User: What surface does the starting binder cover on this DUF4258 domain-containing protein from Methylobacillus?

Target: MDYRLSDHALKRMVKRGVKEEWVREVLTNPDTTRNDEDDITLVHAVKAIADRGFKQLRVIYNETTEPVTVVTVFFE

Starting binder: MSEELKKENKEAFKRTEKVFEKLLKELEEGEVDMDFVEEIRKLYREAKKLLDGDDKTMILAAIQYDVRYGLKKGMLTAEEMRDLLEDFEEVDAQ

Predicted structure:
């Protein structure tokens, strides 16, 4: 999947210690995906990240842009 | 965007900003009302109706998810909330 990281997502990745390789893994081979309940342009992709003790990384992206735009990321 | 819509948009952002400021104060004091999660979701739904699906919409969505999920997971610090509020104020100023 081709994707672009928004400036906001990049800032959150630095502050939260999220590596881009993990974001790519989540977008490429998610454990789960769902459409956002409030914003039909948004998708939530989630995957457990082995390098972080299998904590789940949530990647939220806008699917209406080309390439898709990652709007934020966080561990949950 | 019409002048009337711009005014309504500004008012919606101001309401959201006030809630974020109150949340920041509660985080600094250590007493956070979890009703903020649903209140912020409602404010996002209202503000989103006024937006035209541009970069401003995406940033607003990102910030409100950062705040809501940070609160729900017990991971939102006062430092992070202050940073998010600054980002929100930049969006509002555009």
């Amino acid at each position: 999947m081709d994707y672009r990281l928004s400036d906001h997502a990049l800032k959150r990745m630095v502050k939260r210690g999220v590596k881009e390789e993990w974001v790519r893994e989540v977008l490429t081979n998610p454990d789960t995906t769902r459409n956002d309940e409030d914003d039909i342009t948004l998708v939530h992709a989630v995957k457990a990240i082995a390098d972080r003790g299998f904590k789940q990384l949530r990647v939220i992206y806008n699917e209406t842009t080309e390439p898709v735009t990652v709007v934020t990321v966080f561990f949950e | 965007m019409s002048e009337e819509l711009k005014k309504e948009n500004k008012e919606a952002f101001k309401r959201t900003e006030k809630v974020f400021e109150k949340l920041l104060k509660e985080l600094e004091e250590g007493e956070v009302d979890m009703d903020f999660v649903e209140e912020i979701r409602k404010l996002y739904r209202e503000a989103k109706k006024l937006l035209d699906g541009d970069d401003k919409t995406m940033i607003l969505a990102a910030i409100q998810y950062d705040v809501r999920y940070g609160l729900k997971k017990g991971m939102l610090t006062a430092e992070e909330m202050r940073d998010l509020l600054e980002d929100f104020e930049e969006v509002d100023a555009q």

Reply: It covers a positively charged helix, the neighboring strands and an acidic loop. The binder's second helix meets the loop, its third crosses the strands, and its fourth faces the charged helix. All structures and binding outcomes here are computed, not measured. Each variant is compared with the reference, the best design up to that point.

User: In the binder, take lysine 48 to histidine, alanine 61 to arginine and aspartate 83 to asparagine. Does binding increase, decrease or hold?

Reply: Predicted binding decreases sharply. Lys48 had a salt bridge to target Asp39, and Asp83 had bridges to target Lys11, Arg12 and Lys15. Their replacements lose these, which probably outweighs Arg61's new packing against target Asp39 and Leu42.

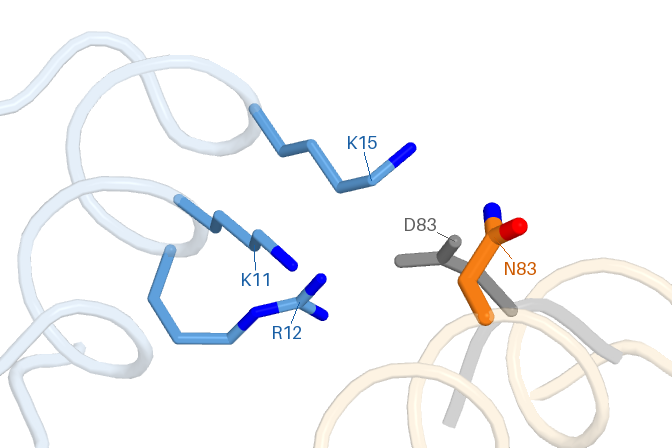
Aspartate 83 to asparagine near target Lys11, Arg12 and Lys15, with the old side chain gray, the new one orange and target residues blue. The close-ups each come from a single predicted structure, whose polar contacts are dashed; the description keeps to bonds found in a majority of the models.

User: I can only afford improvements. Does lysine 48 to glycine, with methionine 58 to serine and arginine 68 to lysine, qualify?

Reply: No, modelled binding falls steeply. Gly48 cannot bridge to target Asp39. Ser58 hydrogen-bonds to target Asn62 and still touches Val71, but lacks methionine's reach to Thr69. Lys68 makes no lasting contact.

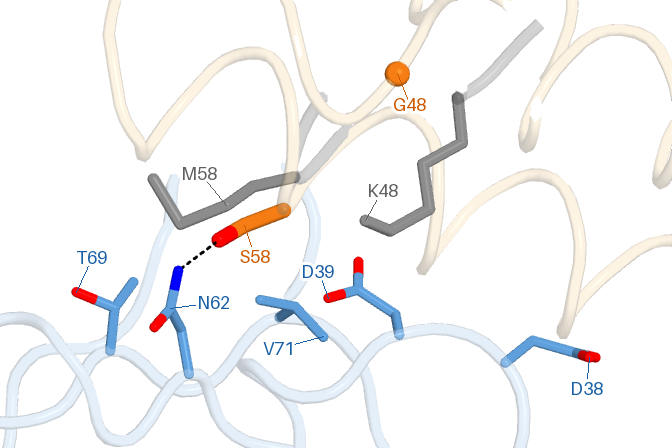
Methionine 58 to serine and lysine 48 to glycine, with target Asp39, Asn62, Thr69 and Val71.

User: Rank arginine 41 to phenylalanine plus aspartate 66 to proline against the reference.

Reply: The reference is predicted to bind far more strongly, and the variant finds no reliable placement. Arg41 paired with target Glu37 and Asp38, while Asp66 bonded to target His8, Thr72 and Arg16. Both charges disappear, and proline may also distort the third helix.

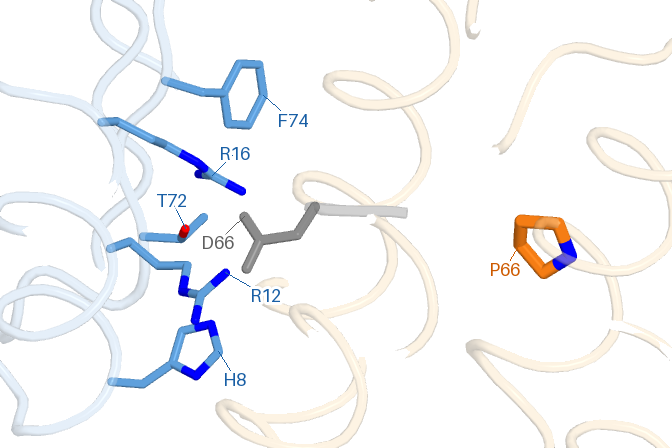
Aspartate 66 to proline, overlaid on the reference pose, with target His8, Arg12, Arg16 and Thr72.

User: How would methionine 75 to tyrosine and aspartate 83 to valine change the interaction?

Reply: They are expected to weaken it greatly, leaving the docking uncertain. Met75, in a loop, only grazed target Phe75 and Glu76. Valine cannot replace Asp83's salt bridges to the basic helix, a plausible cause, though the tyrosine may contribute.

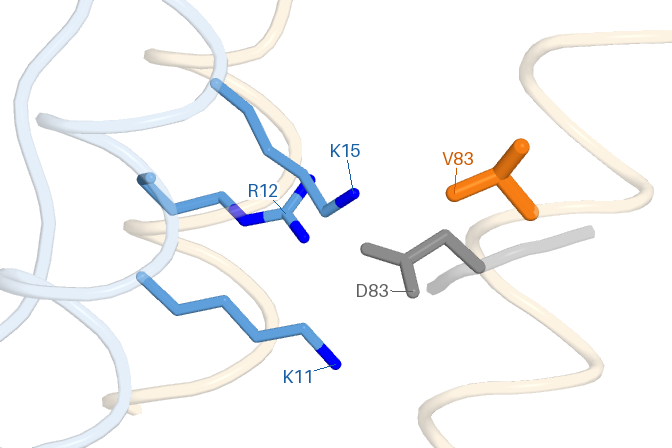
Aspartate 83 to valine, overlaid on the reference pose, with target Lys11, Arg12 and Lys15.

User: Classify the effect of aspartate 66 to glutamate with lysine 73 to arginine.

Reply: A large predicted decrease, with no dependable binding arrangement. Both charges are preserved, so shape may matter. Glutamate could be too long for Asp66's bonds to target His8 and Thr72, or arginine may fit poorly where Lys73 rested against target Glu76.

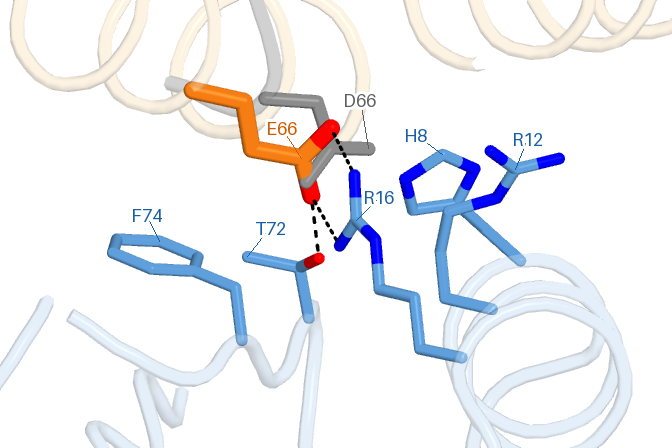
Aspartate 66 to glutamate, with target His8, Arg12, Arg16 and Thr72.

User: Is arginine 15 to glutamate, arginine 68 to lysine and threonine 77 to serine worth my budget?

Reply: Yes, computed binding rises greatly, and this becomes the reference. Arg68 only brushed target Asp38, whereas Lys68 forms a salt bridge with it. Binder Tyr65 gains a hydrogen bond to target His44, although binder Arg45 loses its bridge to Asp38. Positions 15 and 77 make no steady contact. Lys68 formed no bridge in the earlier variant carrying it, so it cannot take sole credit.

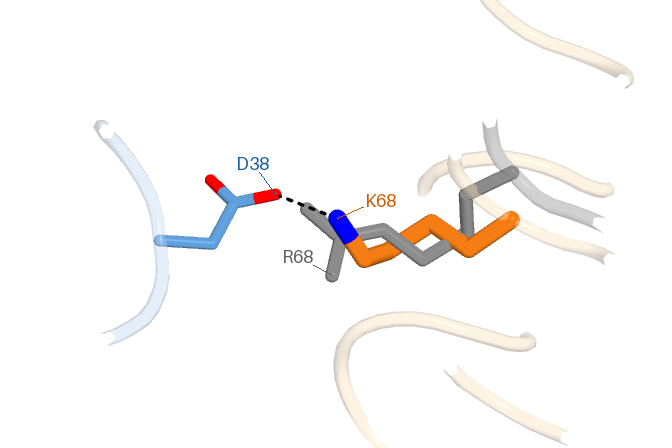
Arginine 68 to lysine beside target Asp38, with the earlier binder overlaid on the variant's pose.

User: Which binds more strongly, the reference or isoleucine 63 to arginine with glutamate 90 to glutamine?

Reply: The reference, by a wide predicted margin; the variant's position is unresolved. Ile63 packed against target His8, and arginine would bring a long, positive side chain toward an already basic helix. Glu90 had only slight contact with target Lys11.

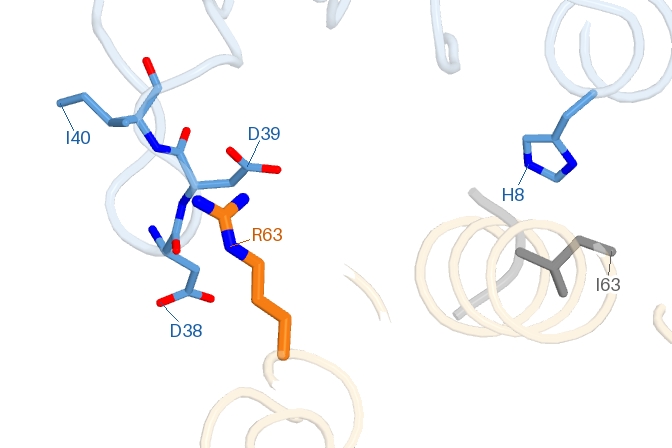
Isoleucine 63 to arginine, overlaid on the reference pose, with target His8, Asp38 and Asp39.

User: What would arginine 41 to asparagine, lysine 48 to tyrosine and lysine 72 to tyrosine do?

Reply: They would weaken modelled binding considerably. The original residues formed salt bridges with target Asp38, Asp39 and Glu37, respectively. Asn41 hardly reaches Asp38, and neither tyrosine holds a contact, suggesting that this acidic loop favors positive partners.

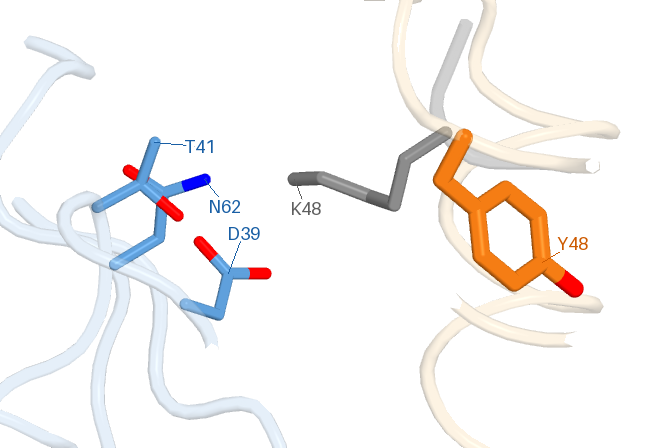
Lysine 48 to tyrosine, with target Asp39, Thr41 and Asn62.

User: With isoleucine 59 to histidine and alanine 62 to methionine, is binding up, down or unchanged?

Reply: Up, in the prediction, and both mutations carry forward. His59 keeps isoleucine's contact with target Asp7 and adds His8. Ala62 touched only target His8, while Met62 also reaches Ser6 and Val71. The larger side chains plausibly fill space where the target's helix and strands meet.

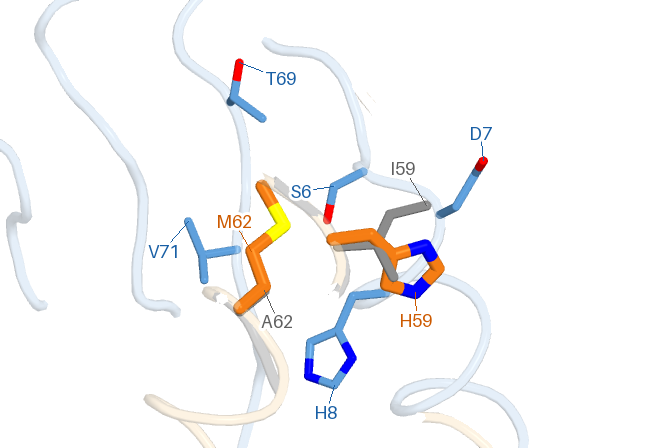
Alanine 62 to methionine and isoleucine 59 to histidine, with target Ser6, Asp7, His8 and Val71.

User: Does tyrosine 65 to proline, aspartate 83 to glycine and leucine 84 to valine qualify as an improvement?

Reply: No, predicted binding drops heavily, and no convincing complex emerges. Tyr65 hydrogen-bonded to target Asp36 and His44 and lay across Leu42, Ile60 and Thr72. Asp83 bridged to target Arg12 and Lys15, and Leu84 packed against Arg12. Besides removing useful side chains, proline and glycine may destabilize the binder's helices.

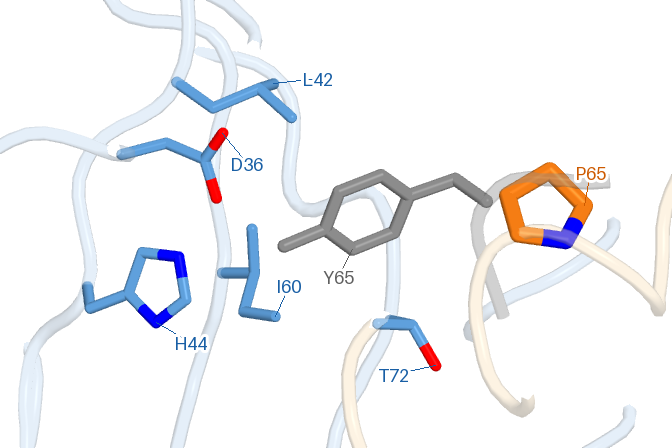
Tyrosine 65 to proline, with target Asp36, Leu42, His44, Ile60 and Thr72.

User: Rank histidine 59 to glutamine, methionine 62 to glutamine and methionine 75 to leucine against the reference.

Reply: They look equivalent in the model, so the reference stays. Gln59 retains just a light touch on target Asp7. Gln62 loses target Ser6 but still packs against His8 and Val71, and Leu75 keeps methionine's contact with target Phe74. Reach may matter more than hydrophobicity at position 62.

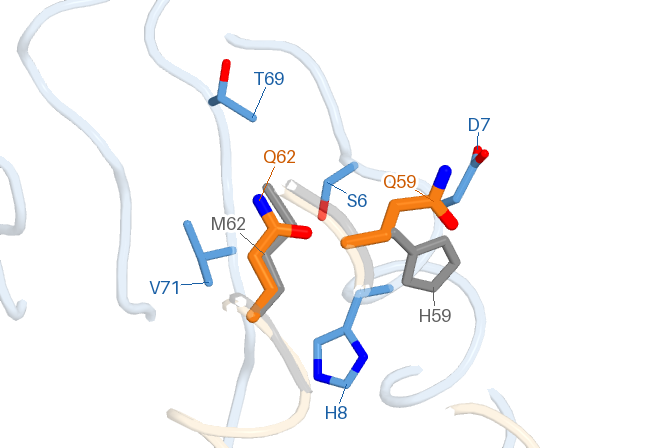
Methionine 62 to glutamine and histidine 59 to glutamine, with target Ser6, Asp7, His8 and Val71.

User: How would lysine 48 to serine, histidine 59 to asparagine and isoleucine 63 to arginine affect things?

Reply: They would greatly weaken predicted binding, with no trustworthy docking. Serine cannot supply Lys48's bridge to target Asp39, and the other mutations replace residues packed against target His8. Arg63 and the loss of Lys48 each featured in earlier setbacks, but neither is isolated.

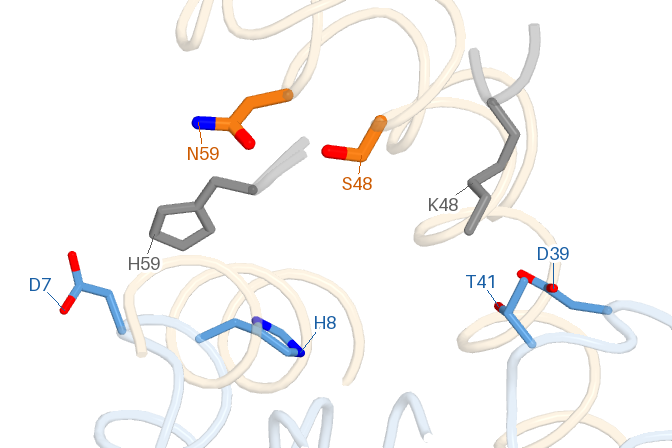
Histidine 59 to asparagine and lysine 48 to serine, overlaid on the reference pose, with target Asp7, His8, Asp39 and Thr41.

User: How do you classify tyrosine 44 to phenylalanine with glutamate 80 to histidine?

Reply: As a large decrease in computed binding. Phe44 lacks the hydroxyl that bonded to target Asp39, and its packing there goes too. His80 loses glutamate's bridges to target Arg12 and Arg16. Both edges of the interface give up polar contacts, so either could be responsible.

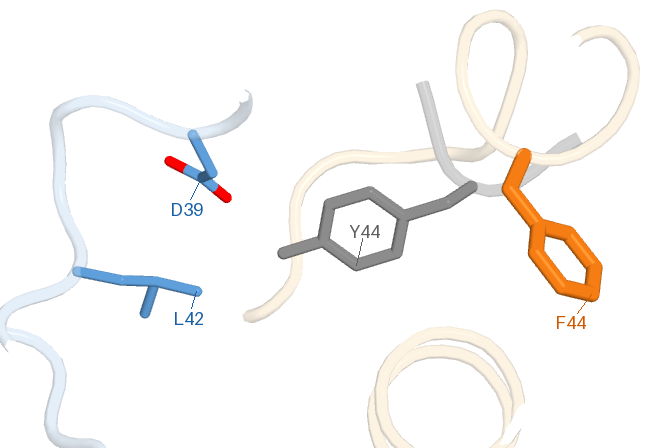
Tyrosine 44 to phenylalanine, with target Asp39 and Leu42.

User: Should I spend on glutamate 11 to lysine, glutamate 21 to lysine and leucine 51 to alanine?

Reply: Yes, predicted binding improves, making this the reference. None of these positions holds a target contact before or after. Binder Lys48 gains a hydrogen bond to target Thr41, while binder Asp83 loses its bridge to target Arg12. The contacts don't clearly explain the gain.

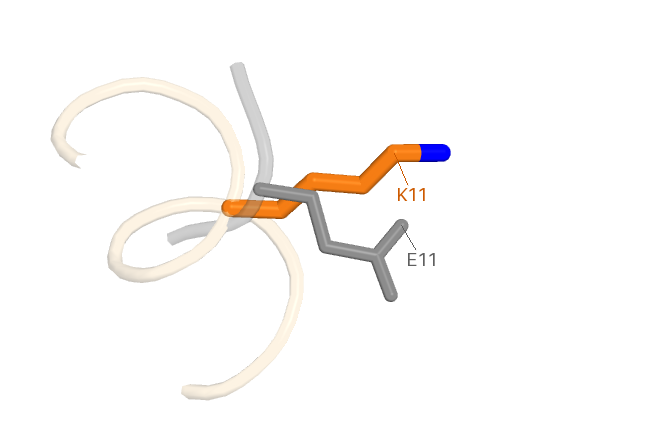
Glutamate 11 to lysine, with no target residue near enough to draw.

User: Which ranks higher, the reference or methionine 62 to threonine, leucine 84 to glutamine and aspartate 87 to threonine?

Reply: The reference is modelled as much stronger. Short Thr62 loses target Ser6 and His8 and scarcely reaches Val71. Gln84 only skims target Arg12, where leucine packed, and Thr87 gives up aspartate's bridges to target Lys11 and Arg12. The binder also shifts on the target.

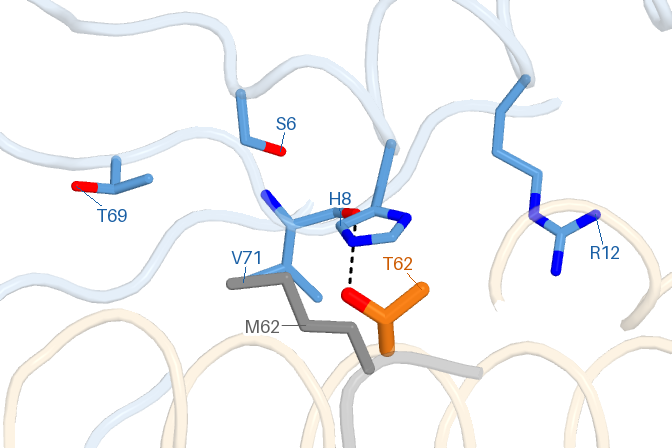
Methionine 62 to threonine, with target Ser6, His8, Arg12 and Val71.

User: What would aspartate 66 to threonine and glycine 70 to tyrosine do to the interaction?

Reply: They are predicted to weaken it severely, leaving its geometry in doubt. Threonine lacks the charge for Asp66's bridge to target Arg16 and may disrupt its bonds to His8 and Thr72. Gly70 sat just beside target Phe74, where a tyrosine ring might not fit.

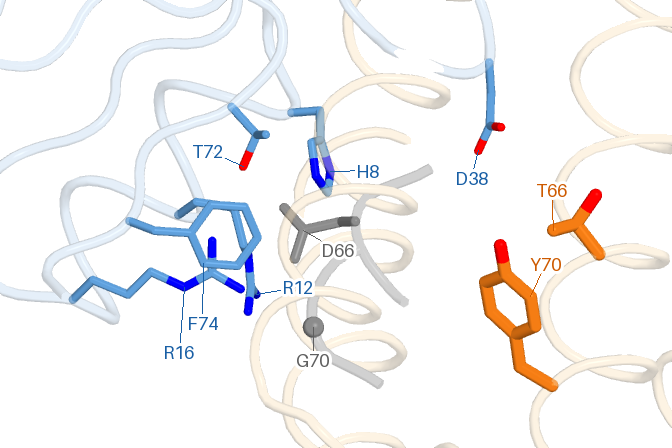
Aspartate 66 to threonine and glycine 70 to tyrosine, overlaid on the reference pose, with target His8, Arg16, Thr72 and Phe74.

User: Classify tyrosine 65 to tryptophan, lysine 68 to leucine and glutamate 90 to glutamine.

Reply: Predicted binding is about unchanged, so the reference stands. Trp65 covers the same strand surface and still bonds to target Asp36, though no longer to His44. Leu68 trades the bridge to target Asp38 for packing, and binder Lys72 picks up that bridge, perhaps compensating. Gln90 replaces a salt bridge to target Lys11 with a hydrogen bond.

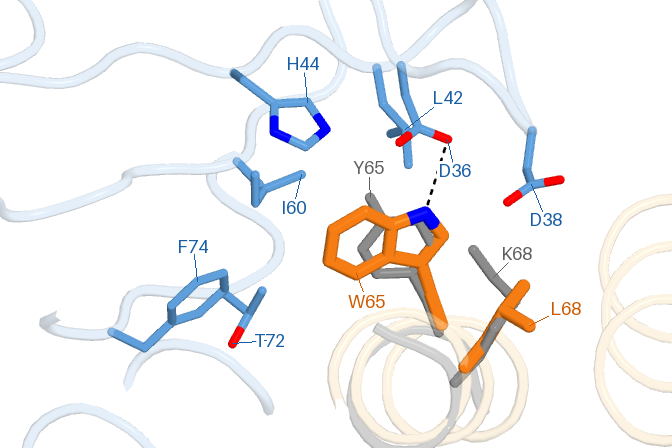
Tyrosine 65 to tryptophan and lysine 68 to leucine, with target Asp36, Asp38, Leu42, His44 and Ile60.

User: Which design comes out best overall?

Reply: The current reference, with a confidently modelled interface and far better predicted binding than the start. It carries the binder substitutions Lys11, Glu15, Lys21, Ala51, His59, Met62, Lys68 and Ser77.

Final binder: MSEELKKENKKAFKETEKVFKKLLKELEEGEVDMDFVEEIRKLYREAKKLADGDDKTMHLAMIQYDVKYGLKKGMLSAEEMRDLLEDFEEVDAQ

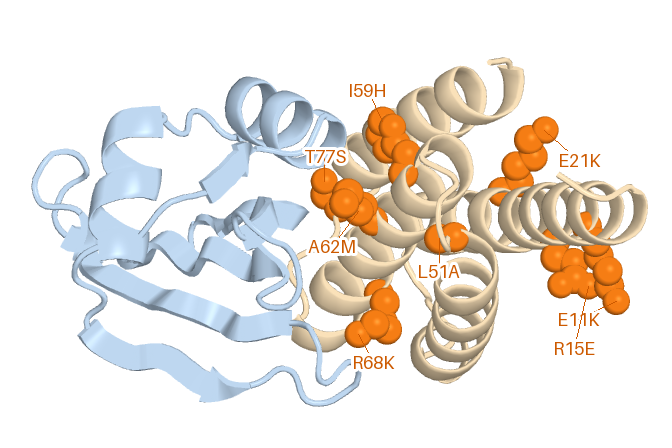
The final complex, with the target pale blue, the binder pale orange and side chains differing from the start as orange spheres.

User: What does this target want from a binder?

Reply: The predictions favor opposite charges on either side of a well-packed center, though mutations came in groups, so individual roles are inferred. The target's Glu37 to Asp39 loop suits binder Arg41, Lys48 and Lys72, plus the hydroxyl of Tyr44. The target's Lys11, Arg12, Lys15 and Arg16 suit binder Glu80, Asp83 and Asp87, with Leu84 packing alongside.

In the center, the models favor a large aromatic that can hydrogen-bond at binder position 65, a long side chain such as methionine or glutamine at 62, and isoleucine at 63 against target His8. Binder Tyr69, never mutated, lies against target Arg58 and Phe74. Asp66 appears especially worth keeping, since every variant replacing it fares far worse, even with glutamate. Binder positions 59, 68, 75 and 90 look more tolerant.

The predictions argue against stripping charge from binder positions 48 and 83, placing arginine at 63, or putting proline in the third helix.